# Mutational analysis of a minibinder against a DinB-like protein

The target is a DinB-like domain-containing protein from Micrococcales.

Target sequence: MESSAWEFEARYEDWLPGLALMRDALLEQLADADLDRNLGGDTLTWGQLIDDCAQMQGSYLDAFVELEQHWAPPRPPGQHRSTVAEILDDFHALDRELQRVLGTFSGEDWDAVITRPDGTRRTRRAQLEVHAQFMLIFLAKATVYARAQNRVIPPSLQTFVG

Starting binder sequence: SMTEEEIREVFREVLSESDTEEEIFVHLAEVLQEKSAEDVQAMLEVARKIGHPLLTSVVSLAAAHMAIH

All structures and binding outcomes described here come from prediction rather than experiment.

## 1. Glu22 to Val

Glu22, in helix 2 of the binder, hydrogen-bonds to the side chain and backbone of target Ser156. The binder carrying Val here is a weaker predicted hit than the parent sequence (the best design so far, initially the starting binder), which is retained. Valine only grazes target Leu21 and has no polar group to offer Ser156, which probably accounts for the loss.

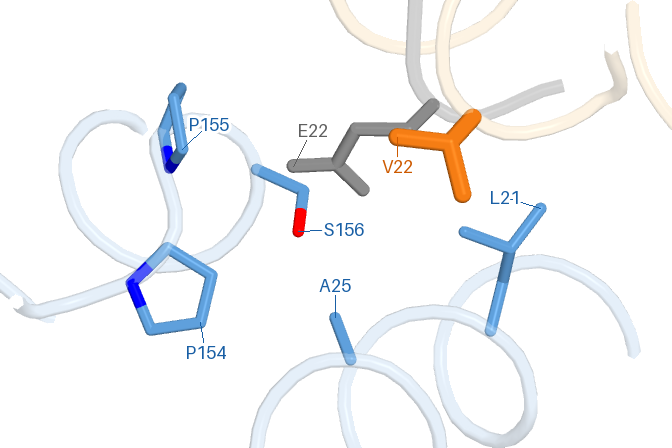
Glu22 to Val near target Leu21 and Ser156, with the old side chain in gray, the new one in orange and target residues in blue. Here and below, any dashes link polar atoms that lie close in one sampled model; the discussion ignores those that don't recur across predictions.

## 2. Arg48 to Gln and Ser57 to Asp

Binder Arg48, in helix 3, forms a salt bridge with target Asp14, hydrogen-bonds to the Glu9 backbone and lies against the like-charged Arg11. Binder Ser57, in helix 4, touches target Pro17 and hydrogen-bonds to the backbone of Asp14, Trp15 and Gly18. Of parent and variant, the parent is predicted to be by far the better binder. The variant cannot be placed reliably on the target. Removing the salt bridge and pressing a carboxylate against backbone carbonyls could each be responsible.

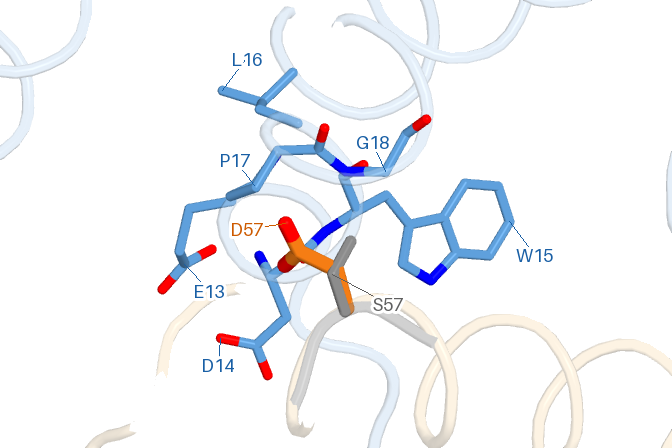
Ser57 to Asp, superposed on the parent pose, beside target Asp14, Trp15, Pro17 and Gly18.

## 3. Glu22 to Lys

This mutation reverses the charge of the binder residue that bonds to target Ser156. Predicted affinity falls sharply relative to the parent sequence, and no dependable binding mode emerges. Lysine cannot accept hydrogen bonds as glutamate does, so this result, like that for valine, suggests that the site favors an acceptor.

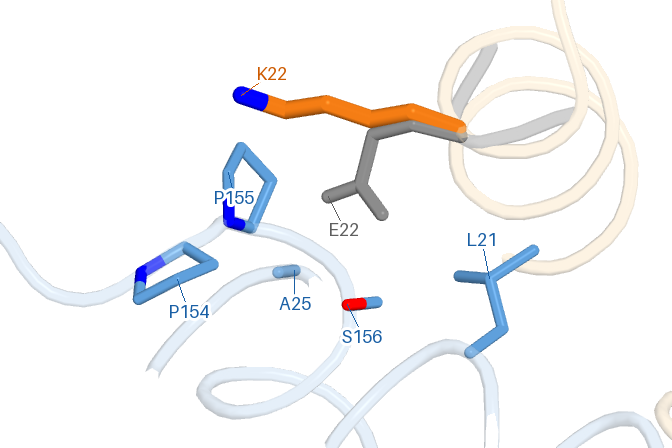
Glu22 to Lys, superposed on the parent pose, near target Leu21, Pro155 and Ser156.

## 4. Phe25 to Ser

Phe25, in binder helix 2, rests among target Gly18, Leu21, Met22, Ser156 and Phe160. Introducing serine is predicted to impair binding, and the mutation is discarded. Serine makes only glancing contact with Leu21 and Ser156, while binder Leu54 loses its contact with Leu21. A small polar side chain presumably leaves this largely hydrophobic pocket unfilled.

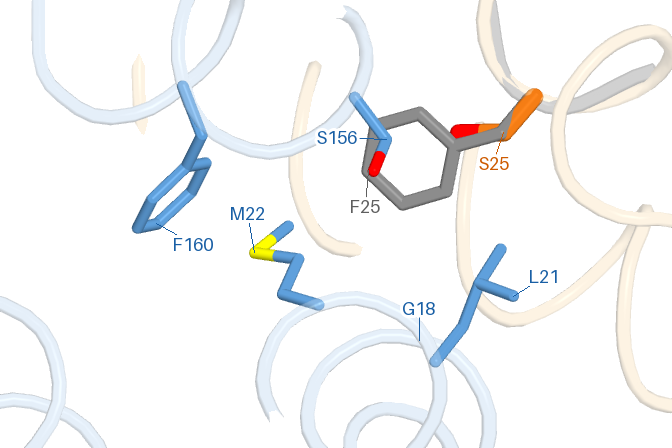
Phe25 to Ser among target Gly18, Leu21, Met22, Ser156 and Phe160.

## 5. Ala37 to Asp and Ala63 to Gly

Binder Ala37, in helix 3, has no persistent contact with the target, whereas Ala63, in helix 4, touches target Phe8. The pair is predicted to be affinity-enhancing, and the variant becomes the parent sequence. Asp37 reaches target Trp6, Gly63 only skims Phe8, and binder Phe25 loses contact with target Phe160. The added contact or the extra room beside Phe8 may help, but neither mutation can be credited alone.

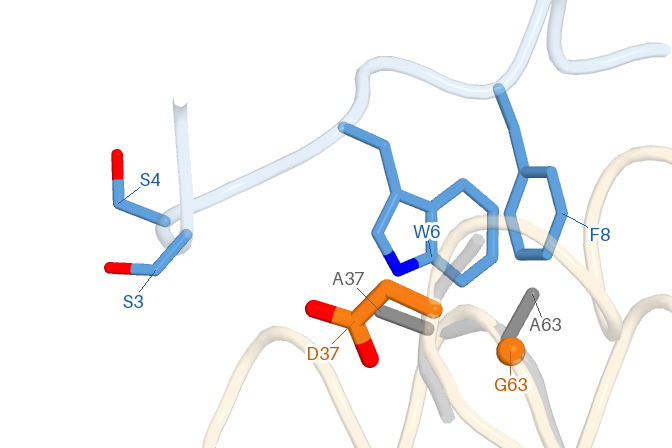
Ala37 to Asp and Ala63 to Gly, with target Trp6 and Phe8.

## 6. Gln41 to Glu

In the new parent sequence, Gln41 of helix 3 lies against target Trp6. With glutamate in its place, the binder is a comparable predicted hit, and the parent stands. Glu41 brushes target Trp6 and Phe8, suggesting that close contact at this position contributes little.

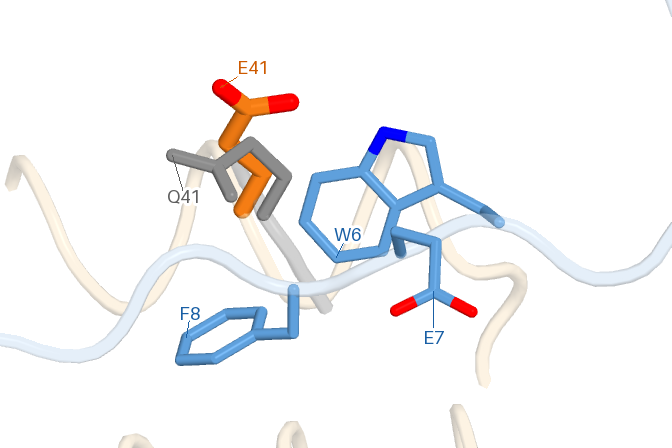
Gln41 to Glu beside target Trp6, Glu7 and Phe8.

## 7. Ala67 to Leu

Ala67 lies in the binder's C-terminal loop and does not consistently reach the target. Between the parent and the Leu67 variant, the prediction favors the variant, which is carried forward. Leu67 settles against target Phe160, binder Met66 gains contacts with target Trp15 and Phe160, and binder Ile68 forms a backbone-to-backbone hydrogen bond with target Thr159. Although binder Leu61 loses target Gly18 and Phe160, the larger hydrophobic residue appears to anchor the tail and recruit its neighbors.

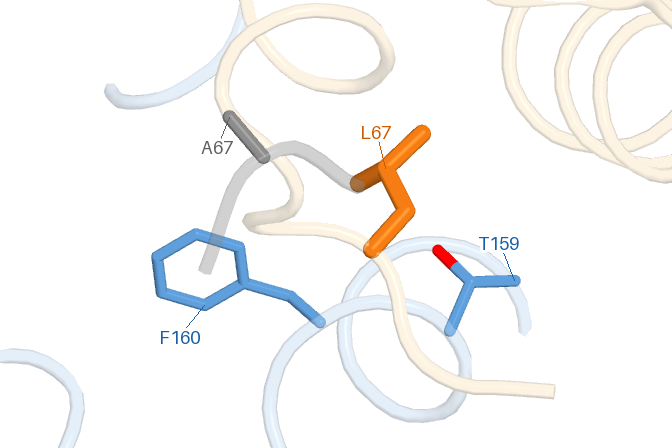
Ala67 to Leu near target Thr159 and Phe160, with the parent binder superposed on the new pose.

## 8. Leu67 to Asp

Aspartate replaces the binder leucine that now covers target Phe160. Computed affinity decreases relative to the parent sequence, so leucine stays. Asp67 makes no lasting contact, and binder Ile68 loses both its bond to target Thr159 and its contact with Gly162. Binder Leu61 regains Phe160, but Val26 leaves target Ser156. A carboxylate is a poor partner for a phenyl ring, and the tail probably loosens as a result.

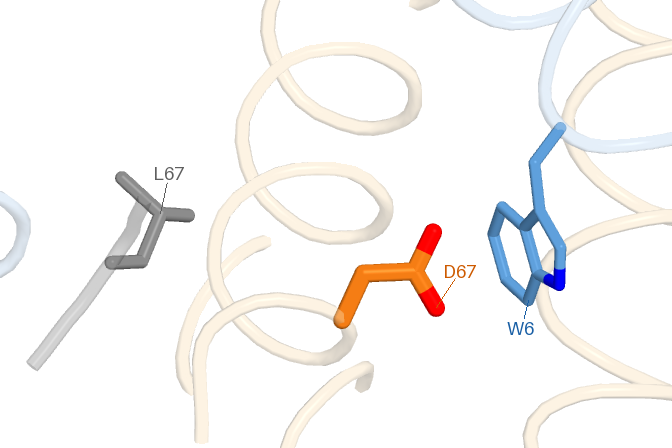
Leu67 to Asp with target Trp6, the parent binder being superposed on the new pose.

## 9. Met66 to Ile

Met66, in the same binder loop, contacts target Trp15, Leu136 and Phe160. Isoleucine at this position improves predicted binding, and the variant becomes the parent sequence. Ile66 keeps the same partners. Elsewhere, binder Glu22 takes over from Glu21 against target Leu21, binder Phe25 reaches target Thr159, and binder Leu61 returns to target Gly18. The contacts do not clearly explain the gain, though a less flexible, branched side chain may seat the loop better.

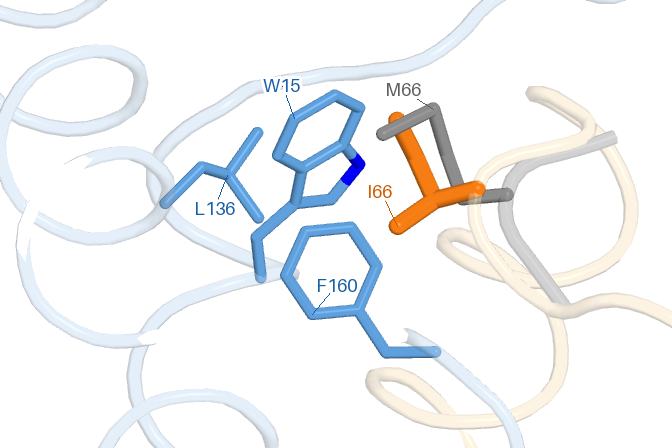
Met66 to Ile among target Trp15, Leu136 and Phe160.

## 10. Phe25 to Glu

Binder Phe25 now contacts target Gly18, Leu21, Met22, Ser156 and Thr159. The glutamate variant is predicted to be strongly affinity-lowering and is set aside. The binder moves on the target, and Glu25, touching Leu21, takes over the hydrogen bonds to Ser156 from binder Glu22. Polar contacts are thus merely exchanged while the aromatic ring is lost, which supports the inference that the pocket needs hydrophobic bulk.

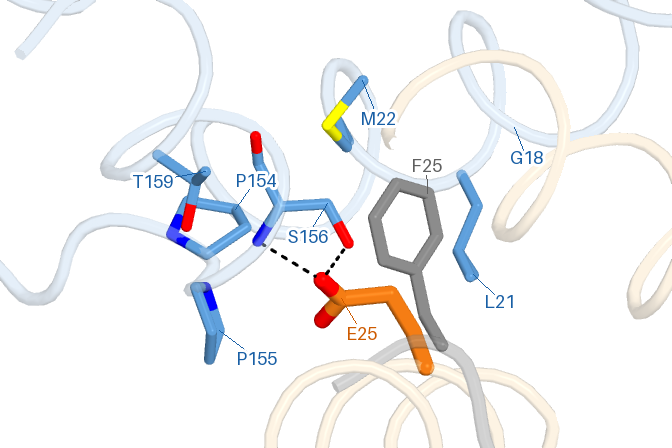
Phe25 to Glu near target Gly18, Leu21, Met22, Ser156 and Thr159.

## 11. Glu21 to Lys and Leu67 to Ala

Glu21, in binder helix 2, lightly touches target Leu21, while binder Leu67 lies against target Thr159 and Phe160. The doubly mutated binder is a much weaker predicted hit than the parent sequence. Lys21 rests on Leu21, but Ala67 disengages, and binder Glu22, Val26 and Ile66 lose contact with target Leu21, Ser156 and Leu136, respectively. The earlier variants at position 67 make the missing leucine a likely cause, although the lysine may contribute.

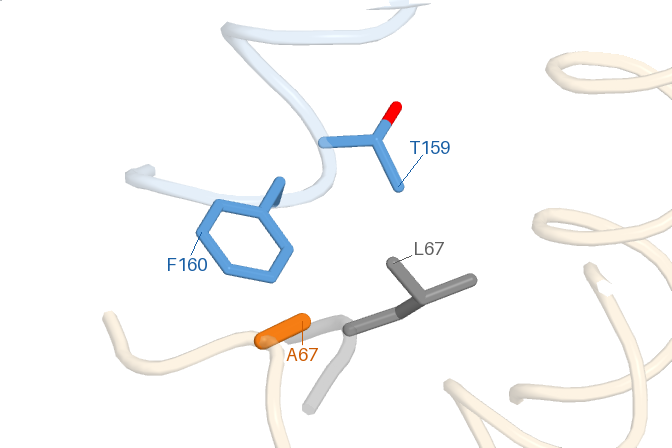
Leu67 to Ala beside target Thr159 and Phe160.

## 12. Glu38 to Ala and Pro53 to Val

Binder Glu38, in helix 3, touches target Trp6, and binder Pro53, near the start of helix 4, touches target Pro17. Of the two sequences, the parent is the better predicted binder by a wide margin. No trustworthy complex is obtained for the variant, so the effects of shortening Glu38 and removing the rigid proline cannot be separated.

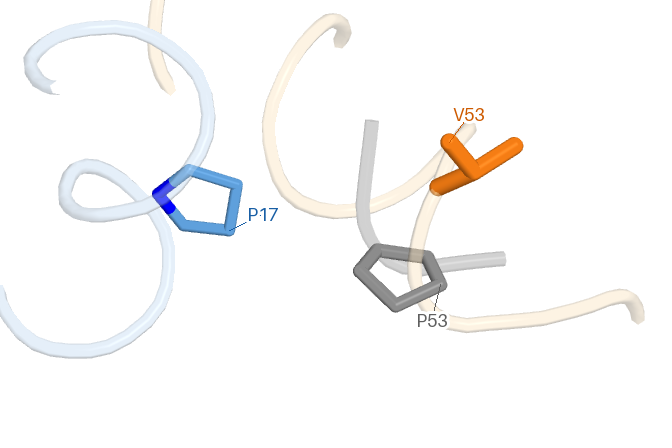
Pro53 to Val, superposed on the parent pose, beside target Pro17.

## 13. Glu22 to Gln and Ala64 to Glu

Binder Glu22 contacts target Leu21 and bonds to Ser156, while Ala64, in binder helix 4, sits against target Trp15. Predicted affinity is greatly decreased, and the parent sequence is kept. Gln22 still bonds to the Ser156 side chain but trades the Ser156 backbone for that of Leu21. Glu64 retains Trp15 and forms a salt bridge with target Arg11, yet binder Leu61 and Ile66 lose target Gly18 and Leu136, respectively. Either mutation may be at fault, and the new salt bridge evidently does not compensate.

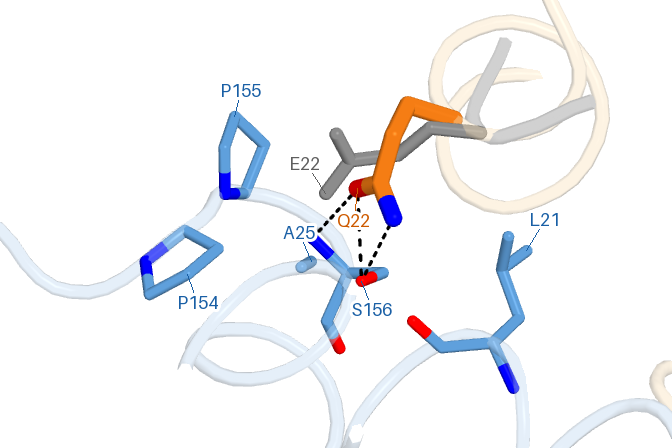
Glu22 to Gln near target Leu21, Pro155 and Ser156.

## 14. Ala64 to Arg

Here the binder alanine facing target Trp15 is mutated alone. Arginine is expected to impair binding and is not adopted. It keeps Trp15, reaches target Phe8 and hydrogen-bonds to Tyr12, but binder Glu22 loses target Leu21. As with Glu64, binder Leu61 and Ile66 lose target Gly18 and Leu136, suggesting that a long side chain of either charge disturbs the neighboring packing.

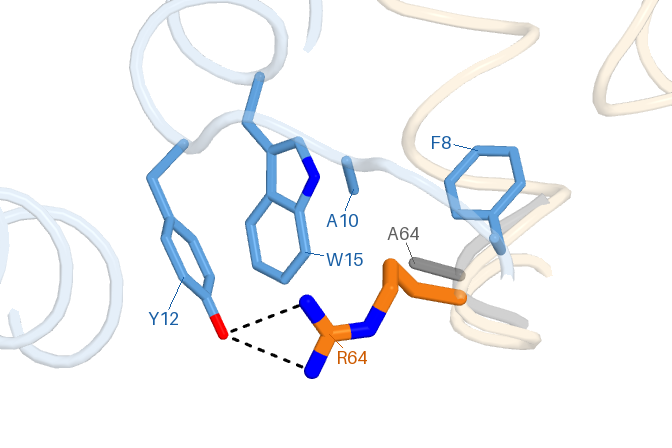
Ala64 to Arg among target Phe8, Ala10, Tyr12 and Trp15.

## 15. Ser60 to Ala

Ser60, in binder helix 4, hydrogen-bonds to target Trp15. The alanine variant is classed as affinity-preserving in the prediction, leaving the parent sequence in place. Ala60 only grazes target Asp14 and Trp15, and binder Leu44 loses target Phe8. The hydrogen bond appears dispensable, perhaps because it barely repays the cost of removing water from the hydroxyl.

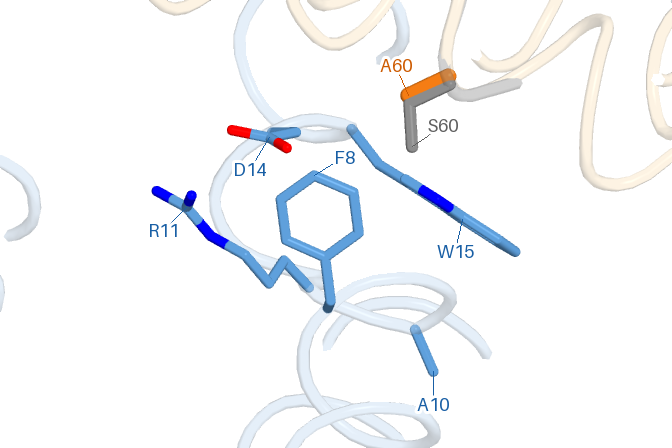
Ser60 to Ala near target Phe8, Asp14 and Trp15.

## 16. Ser60 to Val

Valine also removes the binder hydroxyl that bonds to target Trp15, but adds bulk. This binder is predicted to be a hit on a par with the parent sequence, which is retained. Val60 nestles against target Phe8, Asp14 and Trp15 without clear benefit, so the position seems to tolerate small side chains, whether polar or nonpolar.

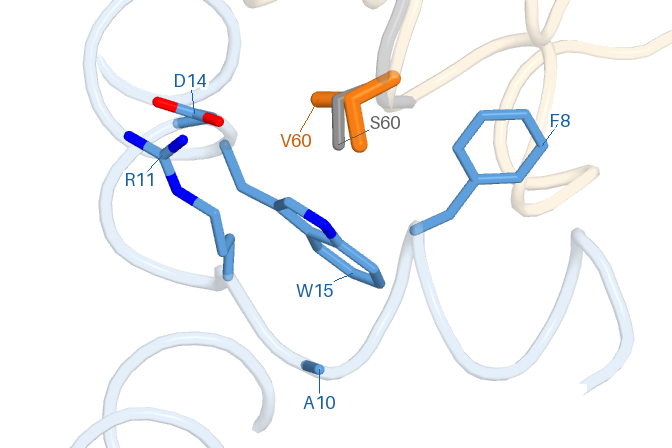
Ser60 to Val near target Phe8, Asp14 and Trp15.

## 17. Pro53 to Leu

Binder Pro53, which faces target Pro17, is now replaced by itself. The parent sequence is predicted to bind far better than this variant. The binder changes position, Leu53 finds no stable partner, and binder Glu22, Val26 and Leu44 lose target Leu21, Ser156 and Phe8, respectively. Consistent with the variant containing Val53, proline may supply both a compact fit and the backbone geometry that orients helix 4.

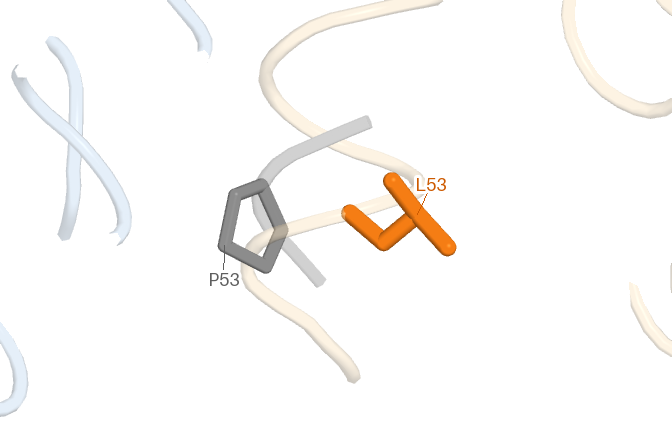
Pro53 to Leu, with the parent binder superposed on the new pose and no target residue near enough to draw.

## 18. Gln41 to His

Binder Gln41 now touches target Trp6 and hydrogen-bonds to the backbone of Glu9. With histidine, modelled affinity roughly matches that of the parent sequence, which is unchanged. His41 has no sustained contact with the target, reinforcing the impression from Glu41 that this position is peripheral.

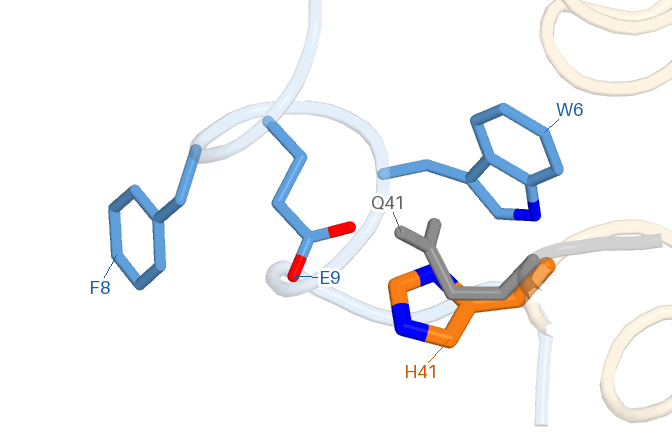
Gln41 to His near target Trp6, Phe8 and Glu9.

## 19. Leu61 to Val and His69 to Arg

Leu61, in binder helix 4, lies against target Trp15 and Gly18, whereas the binder's terminal His69 has no regular partner. Together the mutations are predicted to impair binding severely, and both are discarded. Val61 keeps Trp15 and exchanges Gly18 for target Phe160, while Arg69 remains unengaged. Binder Phe25 loses target Gly18 and Thr159, and binder Pro53 loses target Pro17. Shortening the interfacial leucine is the more plausible cause, though it is not tested alone.

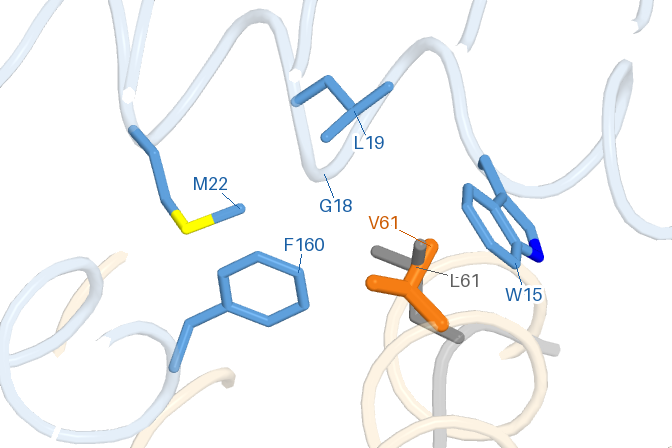
Leu61 to Val among target Trp15, Gly18, Met22 and Phe160.

## What the target favors in a binder

The best design is variant 9, which carries Ala37 to Asp, Ala63 to Gly, Met66 to Ile and Ala67 to Leu. Its interface is modelled with confidence, and it is predicted to bind far better than the starting design.

Final binder sequence: SMTEEEIREVFREVLSESDTEEEIFVHLAEVLQEKSDEDVQAMLEVARKIGHPLLTSVVSLAGAHILIH

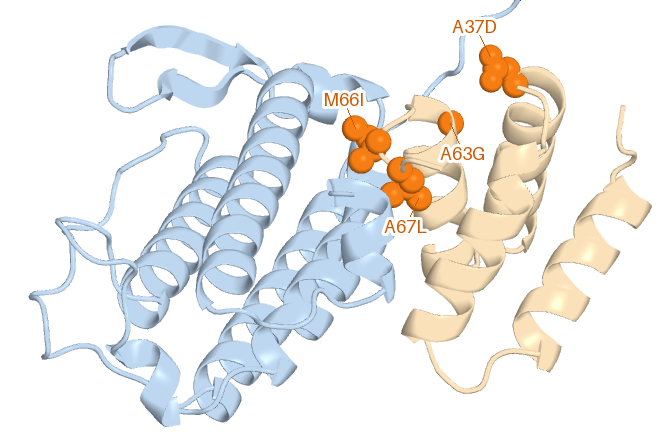
The final complex, with the target in pale blue, the binder in pale orange and side chains that differ from the start as orange spheres.

The predictions favor hydrophobic coverage of the target surface around Trp15, Gly18, Leu21, Met22 and Phe160. On the binder, this means a large nonpolar residue such as phenylalanine at position 25, isoleucine at 66, leucine at 67 and probably leucine at 61. Position 22 favors glutamate for its hydrogen bonds to target Ser156, position 53 favors proline, and position 64 favors the small alanine. Binder Arg48 and Ser57 appear worth keeping for their polar contacts around target Asp14, although they are only tested together, as are the beneficial Asp37 and Gly63. Positions 41 and 60 tolerate the replacements tried.

The predictions disfavor small or charged residues at binder positions 25 and 67, valine or lysine at 22, and long charged side chains at 64. A new salt bridge or hydrogen bond is best avoided when it comes at the expense of the surrounding hydrophobic packing.